The site on this putative beta-lactamase-inhibitor-like PepSY-like domain-containing protein from Sphingobacteriaceae poses a mixed chemical problem. Aromatic and aliphatic side chains lie among carboxylates, amides and exposed backbone, so a binder must cover nonpolar surface without stranding polar groups. The binder here is a nanobody, numbered sequentially along its chain, as is the target. All structures, and every gain or loss described, come from computation and not from measurement.

Target sequence: MKTQILKLAFLAAVSFSAMSCDDDKVIGETELPQASRDFLATHFAGVNVTRIEKETNNYSVHLSNRTEVDFNNSGEWTEVDGEDGVSIPTSFILPQIVAYVEDNYSGNPINGIEKVPAGFDVDLVRQDIDLVFGQDGNFVRVDP

Starting nanobody: EVQLVESGGGLVQAGGSLRLSCVASGIGASVDNMAWYRQPPGNERDWVATIAPKSIDYADSVKGRFTVSRDNAKNTLYLQMNSLEPEDTATYYCWDIFDSIWGQGTLVTVSS

In the starting model, CDR1 and CDR2 meet a target helix bearing Tyr100, Asp103 and Asn104, and CDR2 also reaches target Phe139. Framework residues lie against the target strand from Val140 to Asp143. CDR3 touches that strand and the target loop residues Tyr105, Gln127 and Pro144. Each trial is compared with the parent sequence, the best design up to that point.

## Trial 1

D57V+W95M is predicted to weaken binding greatly. In the parent sequence, CDR2 Asp57 rests on target Phe139, while CDR3 Trp95 spans target Val142, Asp143 and Pro144. The variant has no reliable pose. A flexible methionine may be a poor substitute for the broad indole, though the valine could also be responsible.

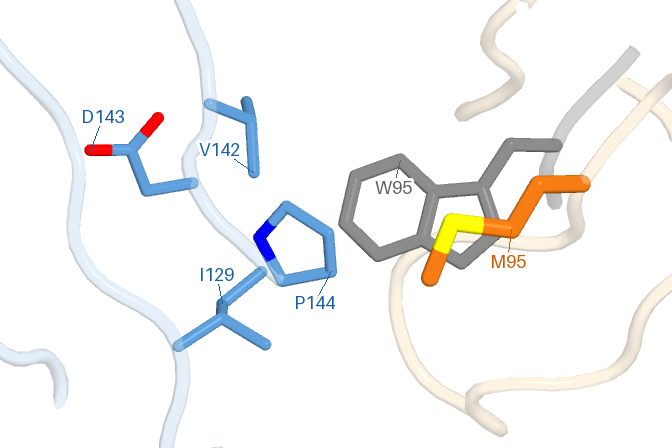
W95M near target Ile129, Val142, Asp143 and Pro144, with the old side chain gray, the new one orange and target residues blue. Only one of the repeated predictions is pictured each time, with dashes for its possible hydrogen bonds; only those that persist from model to model count as bonds in the text.

## Trial 2

S55N+D57F underperforms badly in silico. These CDR2 positions originally contact target Tyr100 and Phe139, respectively. Phenylalanine might in principle stack on target Phe139, but the variant cannot be placed with confidence. Both mutations add bulk, which may crowd the loop.

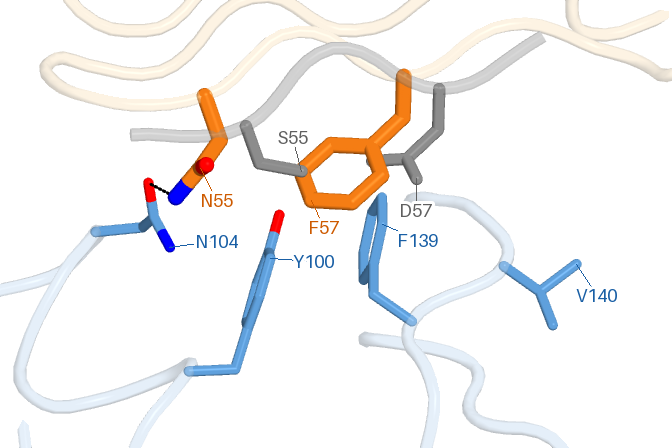
S55N and D57F with target Tyr100, Asn104, Phe139 and Val140.

## Trial 3

With S55L+W95V, the modelled interface deteriorates sharply and the pose becomes uncertain. Leucine replaces the small serine beside target Tyr100, and valine has little of the reach that lets binder Trp95 cover target Val142 through Pro144. Either mutation could account for the loss.

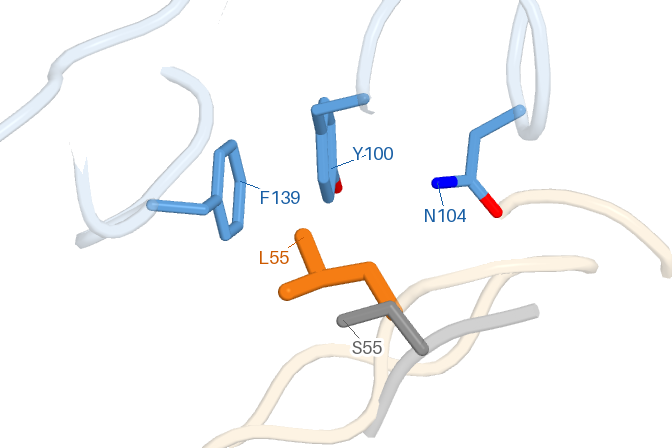
S55L, overlaid on the parent pose, near target Tyr100, Asn104 and Phe139.

## Trial 4

S55L+F98Y is predicted to be strongly deleterious. CDR3 Phe98 lies against target Tyr105 and Gln127, and tyrosine adds a hydroxyl that would need a partner if buried. No dependable pose emerges. Because S55L recurs from the previous trial, the hydroxyl cannot be singled out.

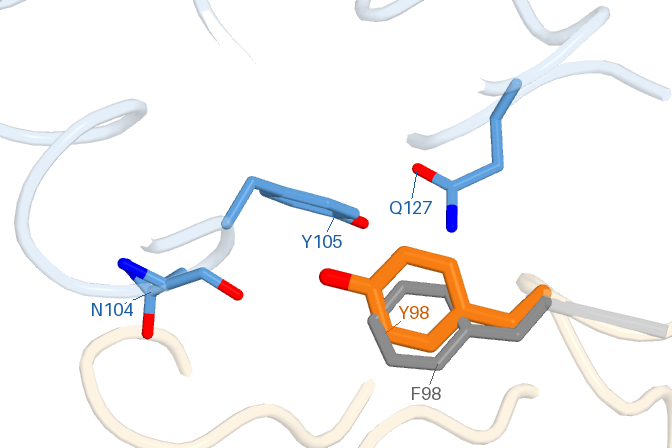
F98Y, overlaid on the parent pose, near target Asn104, Tyr105 and Gln127.

## Trial 5

For A52S+S55E, a large drop in binding is predicted. CDR2 Ala52 touches target Asn104, and nearby Ser55 touches target Tyr100. The variant's placement is unresolved, but glutamate could bring unfavorable charge toward a helix that already carries target Asp103, and serine makes a small nonpolar contact more polar.

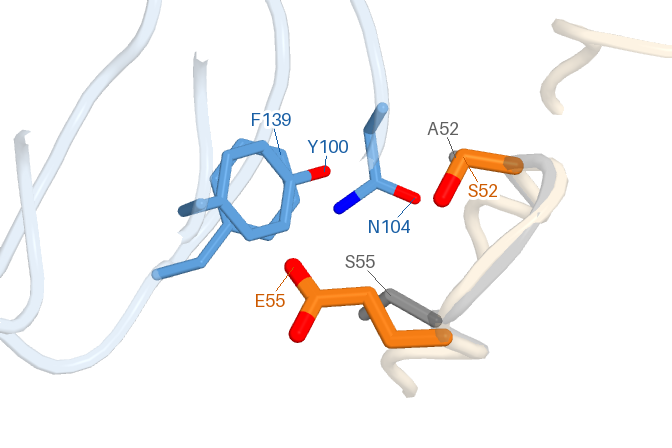
A52S and S55E, overlaid on the parent pose, near target Tyr100, Asn104 and Phe139.

## Trial 6

I97L+I101R falls far behind the parent sequence in silico. In CDR3, Ile97 contacts target Val142, whereas Ile101 has no persistent target contact. The variant lacks a credible pose. Altered branching might spoil the fit, or arginine might disturb the loop, but the contacts do not settle the cause.

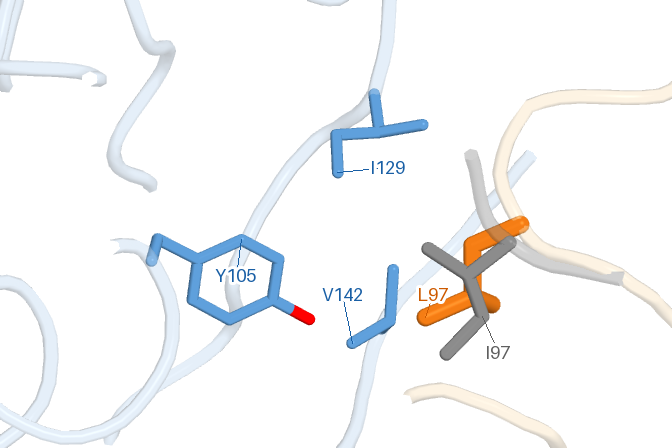
I97L, overlaid on the parent pose, near target Tyr105, Ile129 and Val142.

## Trial 7

P53D+K54N is predicted to weaken binding severely. CDR2 Pro53 sits against target Asn104, while Lys54 forms a salt bridge with target Asp103 and a backbone hydrogen bond to target Asn104. The mutations remove a rigid ring and reverse the local charge. Repulsion from target Asp103 is plausible, although the pose is too uncertain to show it.

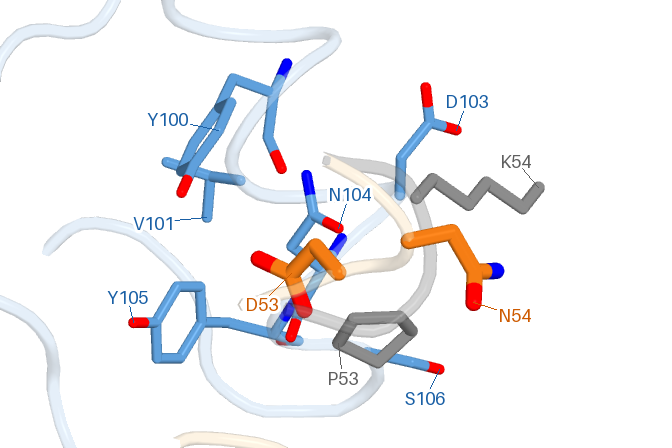
P53D and K54N, overlaid on the parent pose, near target Tyr100, Asp103, Asn104 and Tyr105.

## Trial 8

V31T+F98L is predicted to strengthen binding greatly. Binder Leu98 keeps the contacts that phenylalanine made with target Tyr105 and Gln127, and CDR1 Asn33 now also leans on target Tyr105. The smaller side chain may let the loops settle more closely. CDR1 position 31 makes no lasting target contact as either valine or threonine, but an indirect contribution remains possible. Both mutations enter the parent sequence.

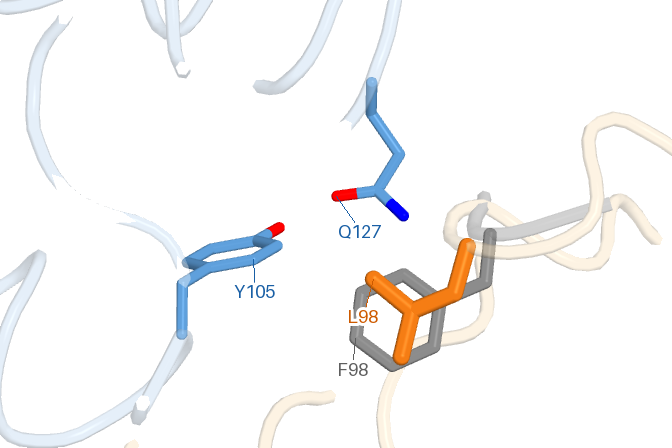
F98L with target Tyr105 and Gln127.

## Trial 9

K54R+L98F underperforms the new parent sequence by a wide margin in silico. Binder Arg54 still touches target Asp103 and keeps the backbone hydrogen bond to target Asn104, but the salt bridge disappears, suggesting that geometry matters as well as charge. The restored Phe98 again meets target Tyr105 and Gln127. The result is consistent with a preference for both lysine and leucine, without separating their effects.

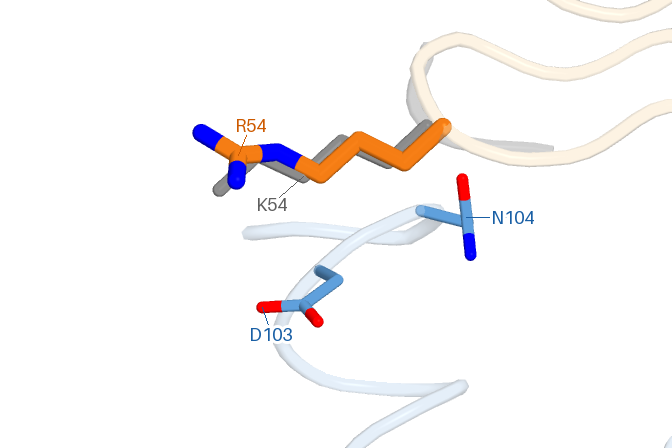
K54R with target Asp103 and Asn104.

## Trial 10

The modelled interface deteriorates markedly with N33W+A52Q. In the parent sequence, binder Asn33 hydrogen-bonds to the backbone of target Asn104 and touches target Tyr105, while binder Ala52 also meets target Asn104. Two much larger side chains may overfill this region, and no convincing pose is found.

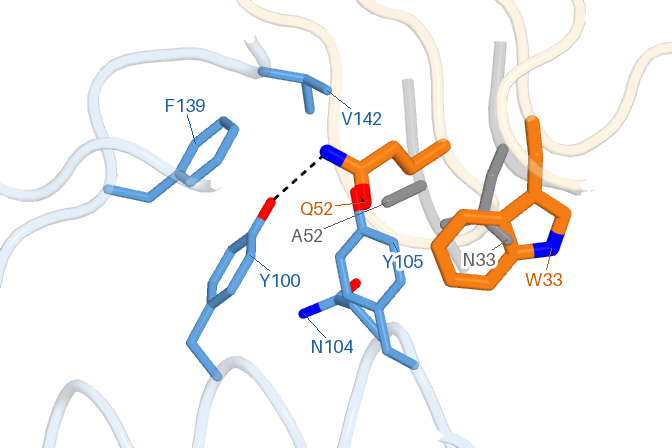
N33W and A52Q with target Tyr100, Asn104, Tyr105, Phe139 and Val142.

## Trial 11

N33L+L98Q is predicted to be deleterious. Binder Leu33 retains contact with target Tyr105, but its hydrocarbon side chain cannot form the hydrogen bond to target Asn104. Binder Gln98 no longer stays against target Tyr105 or Gln127. The pose survives, yet the exchange of polar and nonpolar character appears to suit neither position.

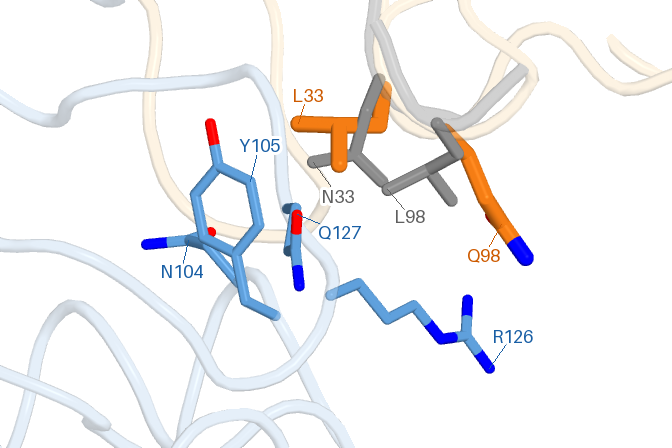
N33L and L98Q with target Asn104, Tyr105, Arg126 and Gln127.

## Trial 12

N33Q+L98D is predicted to weaken binding substantially, and no trustworthy pose remains. Glutamine keeps the amide of binder Asn33 but extends it by a methylene, perhaps overshooting the backbone of target Asn104. Aspartate puts a charge where leucine lay against target Tyr105 and Gln127, with a likely cost in desolvation.

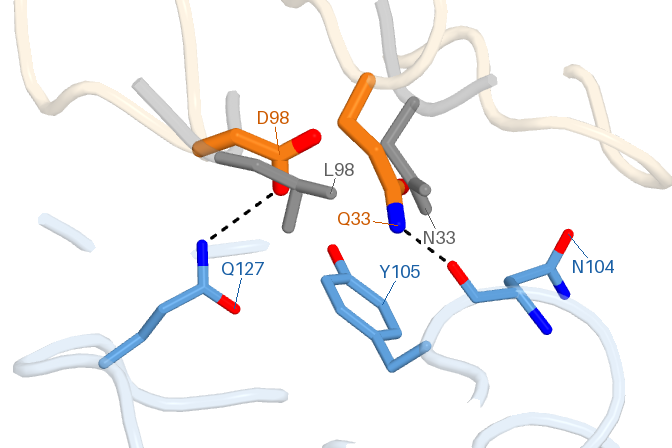
N33Q and L98D with target Asn104, Tyr105 and Gln127.

## Trial 13

N33Q+D57N also underperforms heavily in silico. Both mutations are conservative, lengthening the amide that bonds to target Asn104 and neutralizing the carboxylate beside target Phe139. Nevertheless, the variant has no well-defined pose. This casts further suspicion on glutamine at binder position 33 without clearing D57N.

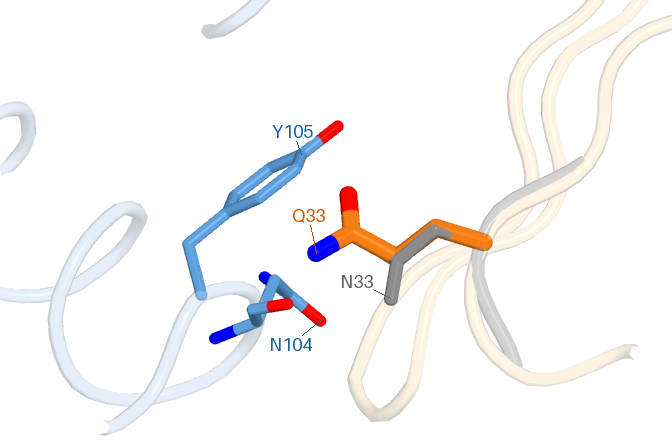
N33Q, overlaid on the parent pose, near target Asn104 and Tyr105.

## Trial 14

With T50S+A52V, the modelled interface improves. In CDR2, Val52 keeps the contact with target Asn104, while Ser50 only grazes target Phe139 and Val142, where threonine had rested on Phe139. Framework Tyr37 gains contact with target Pro144, and binder Asn33 loses its contact with target Tyr105. Adding bulk at one position and trimming it at another may shift the binder into a better fit. Both mutations are carried forward.

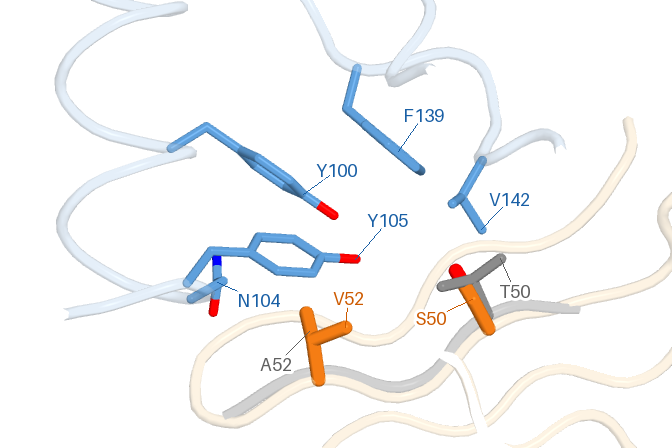
T50S and A52V with target Tyr100, Asn104, Tyr105, Phe139 and Val142.

## Trial 15

P53A+D57N is predicted to be highly deleterious, leaving the pose in doubt. Alanine removes the proline ring that meets target Asn104 and may loosen CDR2. Asparagine closely matches the shape of binder Asp57, so contact with target Phe139 does not by itself explain any need for aspartate.

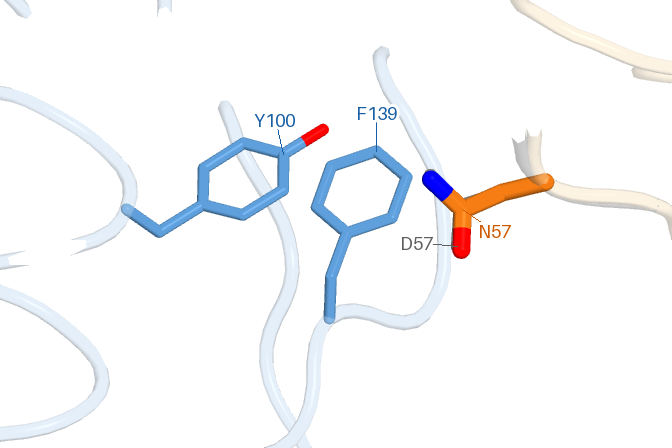
D57N, overlaid on the parent pose, near target Tyr100 and Phe139.

## Trial 16

A steep loss of binding is predicted for N33D+D57S. Unlike asparagine, a charged aspartate cannot donate a side-chain hydrogen bond to the backbone of target Asn104. Serine offers less surface to target Phe139 than binder Asp57 does. With no secure pose, these explanations remain inferences.

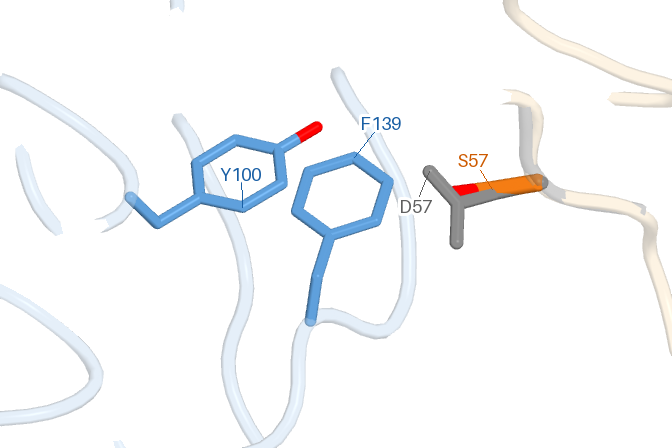
D57S, overlaid on the parent pose, near target Tyr100 and Phe139.

## The resulting design

The best design is that of trial 14, carrying V31T+T50S+A52V+F98L. It far outperforms the starting nanobody in silico, and its interface is modelled with confidence.

Final nanobody: EVQLVESGGGLVQAGGSLRLSCVASGIGASTDNMAWYRQPPGNERDWVASIVPKSIDYADSVKGRFTVSRDNAKNTLYLQMNSLEPEDTATYYCWDILDSIWGQGTLVTVSS

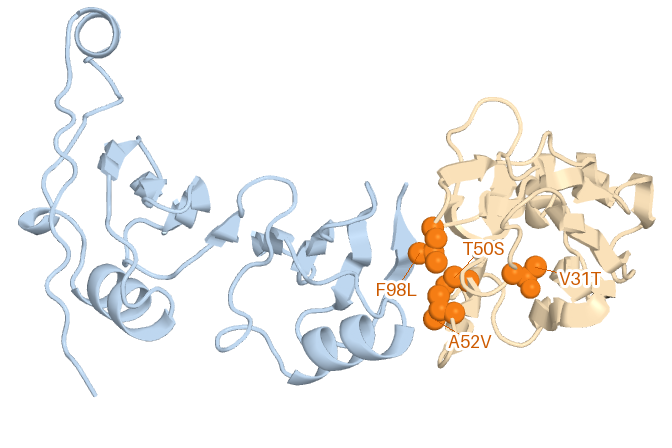
The whole final complex, with the target pale blue, the binder pale orange and side chains that differ from the start as orange spheres.

## What the predictions favor

Along the target helix, the predictions favor compact, closely matched side chains. Binder Asn33 provides a short amide for the backbone of target Asn104, Val52 and Pro53 give nonpolar contact with that residue, and Lys54 pairs with target Asp103. Modest bulk at binder position 52 is favored together with serine at position 50.

The target strand and adjoining loops suit aromatic and aliphatic cover. Binder Trp47 lies on target Val140 and Arg141, while Trp95 spans target Ile129 and Val142 through Pro144. Binder Ile97 meets target Ile129 and Val142, and framework Trp102 touches target Pro144. Binder Tyr37 adds hydrogen bonds to target Asp143 and the backbone of Val142. Against target Tyr105 and Gln127, the favored designs carry leucine at binder position 98.

The predictions argue against polar residues at binder position 98, larger ones at 55, smaller ones at 95, and new acidic groups facing the helix. They also favor retaining binder Asn33, Pro53, Lys54 and Asp57, the last beside target Phe139, since every variant that replaces one of them underperforms in silico. All mutations are tested in pairs, so these preferences are firmer for the combinations than for any single residue.